A binder for this site must solve two chemical problems at once. The surface is rich in acidic side chains, which need polar partners if they are to give up their water, yet among them lie tryptophans, leucines and other groups that suit nonpolar contact.

The target is a DUF2750 domain-containing protein from Gammaproteobacteria: MSKLTSDIQANLELFVAETQQSKLVWGMRNEEGWLSCDSTEFENSEVMPFWSSKEDAQTHNVEEWSDFEVLEIPLDIFVEDWLLTLAEDGVLVGTNWNSQLEGKELEPSDLAKMYLD

The starting binder is a nanobody, numbered sequentially along its chain: QVQLQESGGGLVQAGGSLRLSCAASGNISNSFVVGWYRQAPGKERELVASITGSGRTYYADSVKGRFTISRDNAKNTVYLQMNSLKPEDTAVYYCAAISLFYWDYSSNDASDWSYWGQGTQVTVSS

Modelled complex:
Amino acid sequence: MSKLTSDIQANLELFVAETQQSKLVWGMRNEEGWLSCDSTEFENSEVMPFWSSKEDAQTHNVEEWSDFEVLEIPLDIFVEDWLLTLAEDGVLVGTNWNSQLEGKELEPSDLAKMYLD
Amino acid sequence: QVQLQESGGGLVQAGGSLRLSCAASGNISNSFVVGWYRQAPGKERELVASITGSGRTYYADSVKGRFTISRDNAKNTVYLQMNSLKPEDTAVYYCAAISLFYWDYSSNDASDWSYWGQGTQVTVSS
């Protein structure tokens, strides 16, 4: 059963906690690349969404996103390589967007800081 | 555009060492993963080792503890140090590169990699 709610900050905190436990991050990819969307909060910005569980990512594998595959990324590669690359590209990160596509959009560096001891 | 050039292959006695180099033309950004594949006669290409832009490494079980992959970003070069070589390490070794975003870490499918070198022969005599 999904733990995601309308409490967007709690969903972000769950993202960090669950990924630290499982050591996995989940995203969506098709033949053209990884899913990205226009930011709802920032003009002219792209956001790439990720989830801390496979099930929560899979709730979005419908309609216009039905051709995406849900794929895992090791947490260490995500934090050390993905977030750095996305920051260099100016791409924001979405964390644990709920079934209504509500969720945080973060600078990659801000998310990376949440994994510091 | 990335072009890859291997060097350092050759004939070596079992128990010996070789160091392979993969020089890239242009600047390999942190967004590229570089790997070494090998292909023995009659076998499929297999991933031997890979290294990310941040320096994270992965090794096939058959080479763990004997091979070391490293990356010198100032020289745009990736190395494969091969120690304690065995006759079963005999193969053509290929350098390959792929964007981090196209890399499927759970699959070692060689067809996914975007750039390849020409290969360098390593022959380990008994």

All structures and outcomes here come from a computer model and remain unverified by experiment. Each round makes one mutation in the parent sequence, the best design so far. Mutated residues always belong to the binder.

## Round 1: Tyr102

Binder Tyr102, in CDR3, only grazes target Arg29 and Glu32. Would tyrosine 102 to histidine likely compromise the binder's hold?

Prediction: Unlikely; the hold probably stays the same. The His102 backbone hydrogen-bonds to Arg29, and binder Thr52 reaches target Ile77, but neither addition earns the mutation a place.

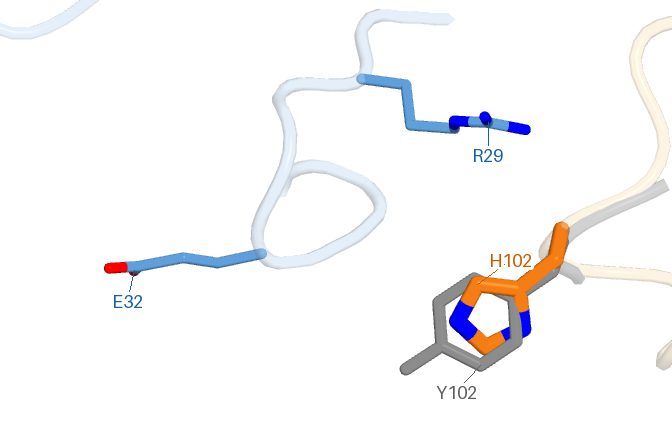
Tyrosine 102 to histidine near Arg29 and Glu32, with the old side chain gray, the new one orange and target residues blue. Throughout, dashed lines are the polar contacts of just the one model drawn; some don't hold up in repeat predictions, and the text doesn't count them.

## Round 2: Tyr105

In CDR3, Tyr105 rests against target Glu72 and Pro74. Does tyrosine 105 to lysine give better predicted affinity than the parent sequence has?

Prediction: No, about equal affinity. Lys105 just brushes Pro74, while binder Asn30 gains a hydrogen bond to target Glu88. The ring appears dispensable, and the parent stays.

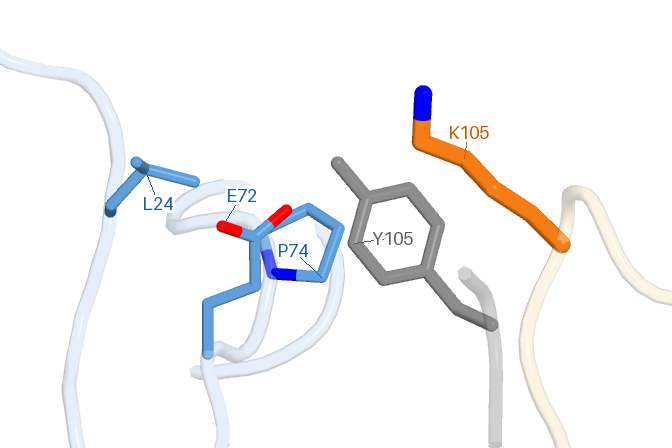
Tyrosine 105 to lysine, with target Glu72 and Pro74.

## Round 3: Gly53

The backbone of Gly53, in CDR2, hydrogen-bonds to Asp81 on a target helix. How does glycine 53 to lysine stack up against the parent?

Prediction: Behind it. Lys53 forms a salt bridge with target Glu88 but loses the Asp81 bond. Glycine may let the loop approach the helix more closely.

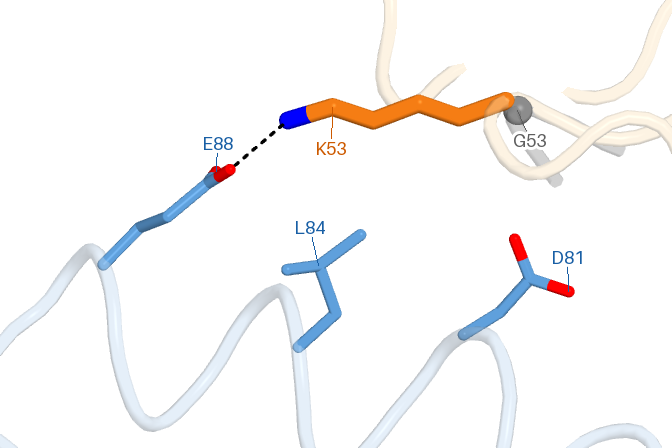
Glycine 53 to lysine, with target Asp81 and Glu88.

## Round 4: Ser54

Neighbouring Ser54 touches target Glu80 and hydrogen-bonds to Asp81 through both backbone and side chain. Any binding benefit from serine 54 to alanine?

Prediction: No benefit, no harm. Ala54 keeps the backbone bond and lies against Asp81, although binder Gly53 loses its own bond there. The hydroxyl seems optional.

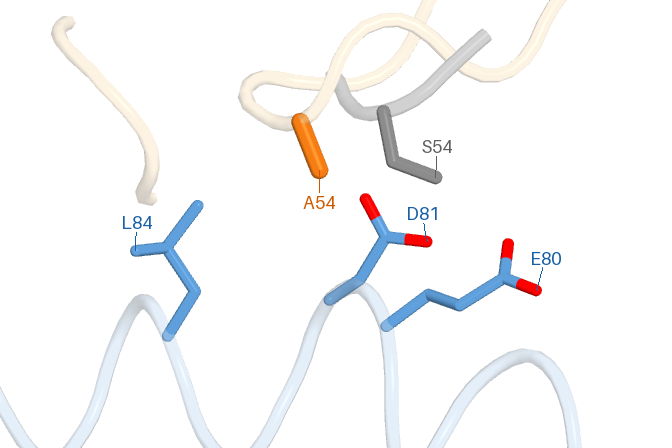
Serine 54 to alanine, with target Glu80 and Asp81.

## Round 5: Ser54

The parent still has serine beside target Glu80 and Asp81. True or false: serine 54 to tyrosine changes modelled binding very little.

Prediction: True. Tyr54 reaches along the helix to contact Leu84 and hydrogen-bond to Glu88, perhaps offsetting the Asp81 bonds lost at binder positions 53 and 54.

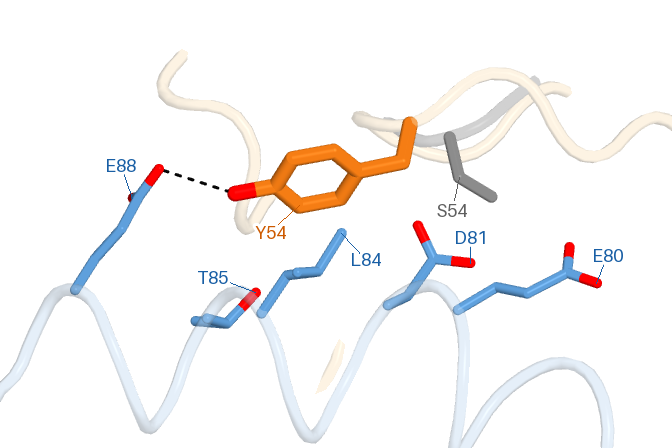
Serine 54 to tyrosine, with target Asp81, Leu84 and Glu88.

## Round 6: Arg56

Arg56, in CDR2, lies across target Asp76, Ile77 and Glu80, forming salt bridges with both acids. Would arginine 56 to asparagine likely loosen the hold?

Prediction: Unlikely; it probably stays the same. Asn56 retains the Ile77 contact and hydrogen-bonds to Glu80 and Asp81. Neutral donors can apparently replace the charge.

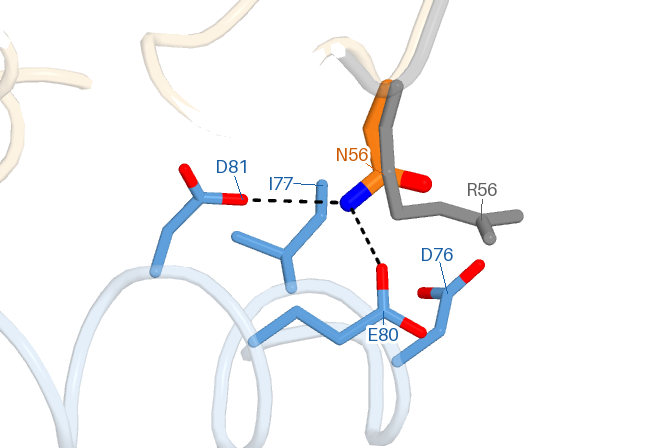
Arginine 56 to asparagine, with target Asp76, Ile77, Glu80 and Asp81.

## Round 7: Thr52

Thr52, in CDR2, sits against target Asp81 and hydrogen-bonds to it. Does threonine 52 to asparagine improve predicted affinity?

Prediction: No, far poorer affinity. The model cannot place this variant reliably, so its contacts are unknown. Threonine's compact shape and hydroxyl position may both matter.

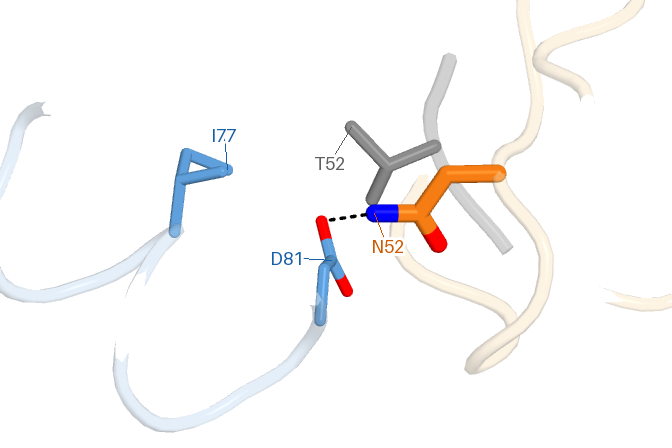
Threonine 52 to asparagine, with target Ile77 and Asp81.

## Round 8: Leu100

Leu100, in CDR3, nestles against target Asp81 and Trp82. How does leucine 100 to glycine compare with the parent?

Prediction: Far behind it. No dependable arrangement of the complex emerges. Removing the side chain presumably sacrifices nonpolar contact and loosens the loop.

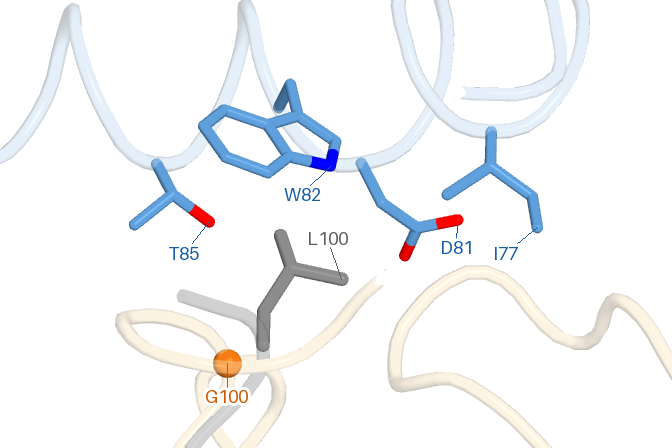
Leucine 100 to glycine, laid onto the parent's pose beside target Asp81 and Trp82.

## Round 9: Leu100

One of Leu100's two target partners, Asp81, is acidic. Any binding benefit from leucine 100 to lysine?

Prediction: None; it is a severe liability. The binder's placement is again uncertain. Despite the nearby acid, a charged chain probably substitutes poorly for leucine against Trp82.

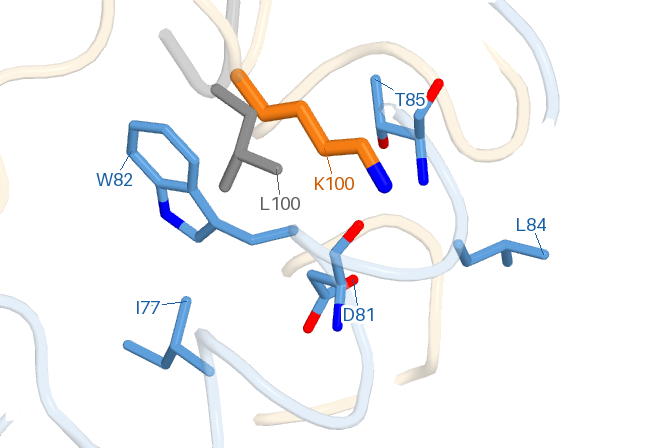
Leucine 100 to lysine, laid onto the parent's pose beside target Asp81 and Trp82.

## Round 10: Arg56

Arg56 still covers target Ile77 and pairs with Asp76 and Glu80. True or false: arginine 56 to histidine barely changes modelled binding.

Prediction: False; binding improves. His56 touches all three residues and hydrogen-bonds to Glu80. Its ring may cover more surface than asparagine while being less floppy than arginine. This variant becomes the parent sequence.

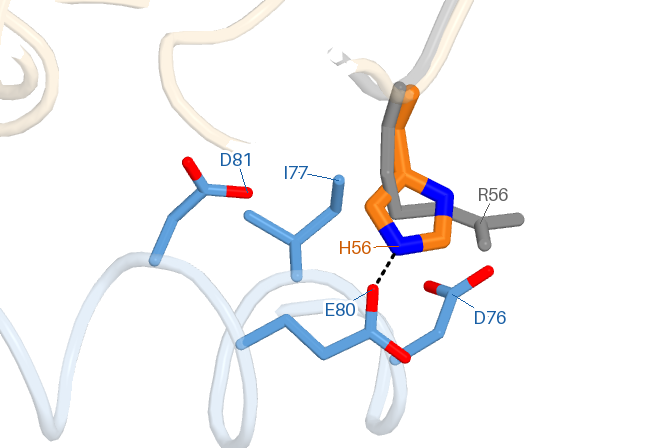
Arginine 56 to histidine, with target Asp76, Ile77 and Glu80.

## Round 11: Tyr105

In the new parent, Tyr105 hydrogen-bonds to target Glu72 and leans on Pro74. Would tyrosine 105 to valine likely weaken the hold?

Prediction: Unlikely; it probably stays the same. Val105 makes no lasting target contact, while binder Phe101 gains a backbone hydrogen bond to target Arg29. As with lysine, little seems to depend on the ring.

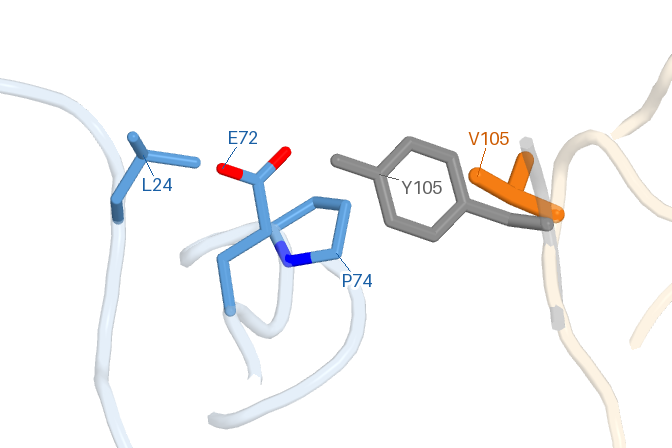
Tyrosine 105 to valine, with target Glu72 and Pro74.

## Round 12: Ser54

Ser54 still touches target Glu80 and bonds twice to Asp81. Does serine 54 to asparagine give better predicted affinity?

Prediction: No, much poorer affinity. Asn54 keeps both Asp81 bonds and adds one to the Glu80 backbone. Binder Ser31 leaves target Thr85, and Gly53 loses its Asp81 bond, though that also happens with the tolerated alanine and tyrosine. The contacts do not explain so large a drop.

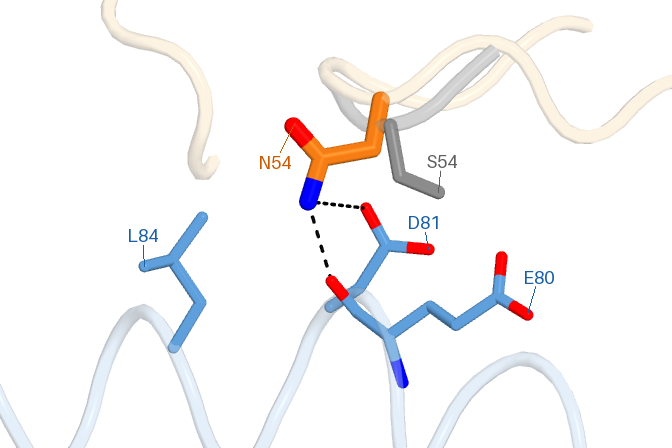
Serine 54 to asparagine, with target Glu80 and Asp81.

## Round 13: Tyr102

Tyr102 now merely skims target Arg29. How does tyrosine 102 to lysine measure up against the parent?

Prediction: Ahead of it. The Lys102 backbone hydrogen-bonds to Arg29, binder Asp112 forms a salt bridge with that arginine, and binder Leu100 reaches target Thr85. Histidine made the same backbone bond without benefit, so the gain may come from the loop settling differently or from added positive charge near an acidic target. Lys102 joins His56 in the parent.

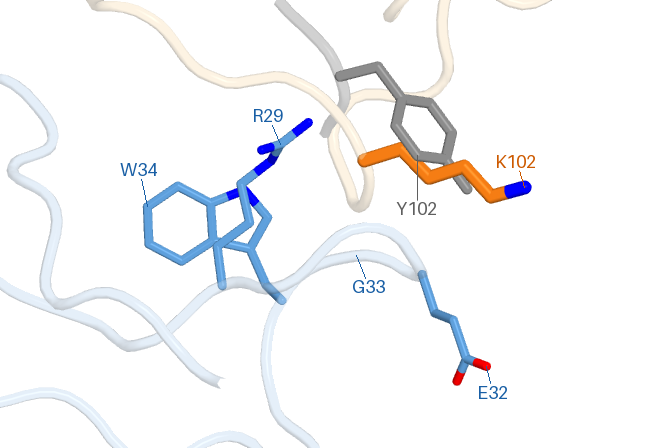
Tyrosine 102 to lysine, with target Arg29 and Glu32.

## Round 14: Thr52

Thr52 keeps its contact and hydrogen bond with target Asp81. Any binding benefit from threonine 52 to histidine?

Prediction: None; it is a major liability. His52 touches Ile77 and Asp81 without the hydrogen bond. CDR3 contacts shift too: Tyr105 gains some, but Leu100 leaves target Thr85, and Phe101 loses target Met48 and its backbone-to-backbone bond with Trp34. Like asparagine, histidine may be too large here.

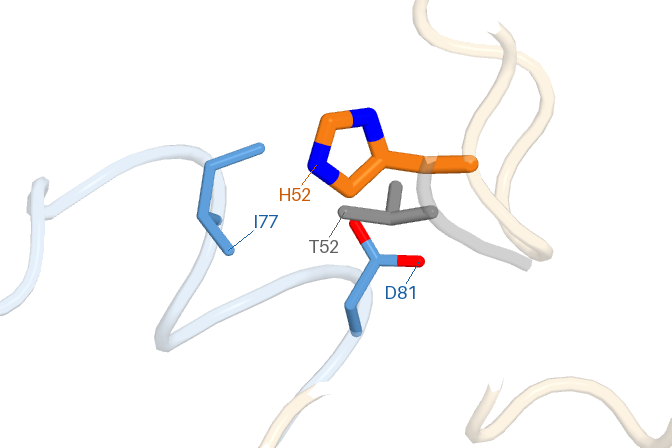
Threonine 52 to histidine, with target Ile77 and Asp81.

## Round 15: Leu100

Leu100 now contacts target Asp81, Trp82 and Thr85. True or false: leucine 100 to asparagine leaves modelled binding much the same.

Prediction: False; binding deteriorates sharply. Asn100 hydrogen-bonds to Thr85, but binder Phe101 loses its Trp82 contact and its backbone pairing with Trp34, and binder Trp103 leaves target Ile77. Together with glycine and lysine, this suggests that leucine's nonpolar bulk helps seat the loop.

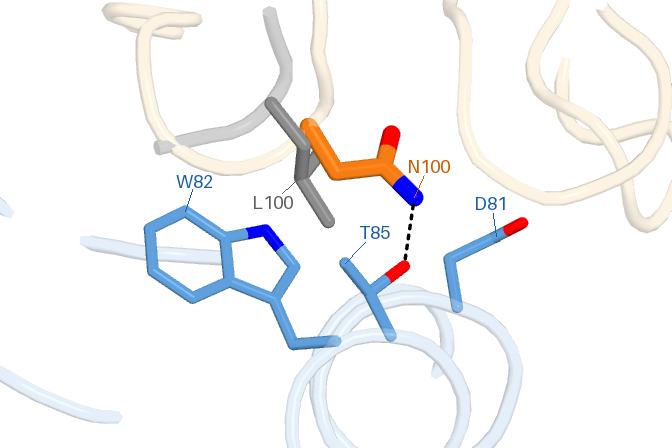
Leucine 100 to asparagine, with target Asp81, Trp82 and Thr85.

## Round 16: Phe101

In CDR3, Phe101 sits among target Met48, Trp82, Thr85 and Leu86, its backbone bonded to that of Trp34. Would phenylalanine 101 to tyrosine likely compromise the hold?

Prediction: Unlikely; the hold would probably tighten. Tyr101 preserves those contacts and also touches and hydrogen-bonds to target Asp89, while binder His56 gains a bond to target Asp76. The hydroxyl plausibly satisfies an acid at the edge of a nonpolar pocket. The mutation is kept.

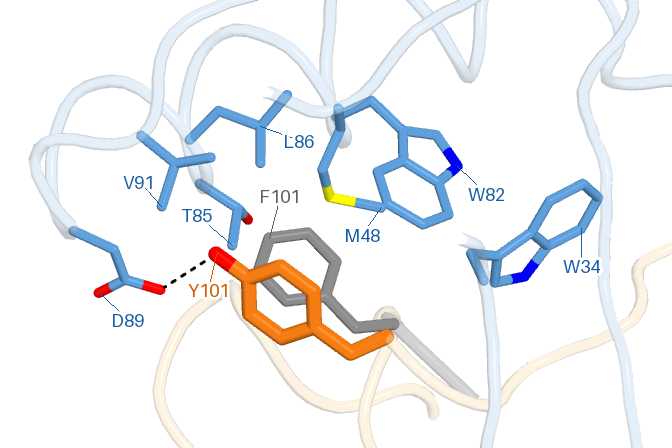
Phenylalanine 101 to tyrosine, with target Trp34, Met48, Trp82, Leu86 and Asp89.

## What the target wants

The best design combines His56, Tyr101 and Lys102, and is predicted to bind far better than the start, with a confidently modelled interface: QVQLQESGGGLVQAGGSLRLSCAASGNISNSFVVGWYRQAPGKERELVASITGSGHTYYADSVKGRFTISRDNAKNTVYLQMNSLKPEDTAVYYCAAISLYKWDYSSNDASDWSYWGQGTQVTVSS

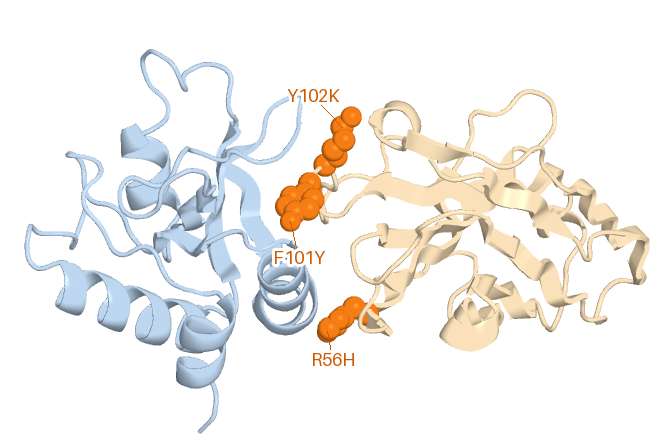
The final complex, with the target pale blue, the binder pale orange and the mutated side chains as orange spheres.

In CDR3, the predictions favor leucine at 100 against target Trp82 and an aromatic ring at 101 among Met48, Trp82 and Leu86, preferably with a hydroxyl for Asp89. They favor lysine at 102, beside target Arg29, while position 105 tolerates quite different side chains.

In CDR2, they favor compact Thr52 and Gly53 hydrogen-bonded to target Asp81, and histidine at 56 over Ile77, within reach of Asp76 and Glu80. Position 54 accepts serine, alanine or tyrosine.

They argue against asparagine at 54, larger residues at 52, lysine at 53, and glycine or polar residues at 100. On this acidic surface, an extra salt bridge or hydrogen bond does not by itself improve predicted binding; the favored changes preserve the Asp81 bonds and the nonpolar core around Trp82.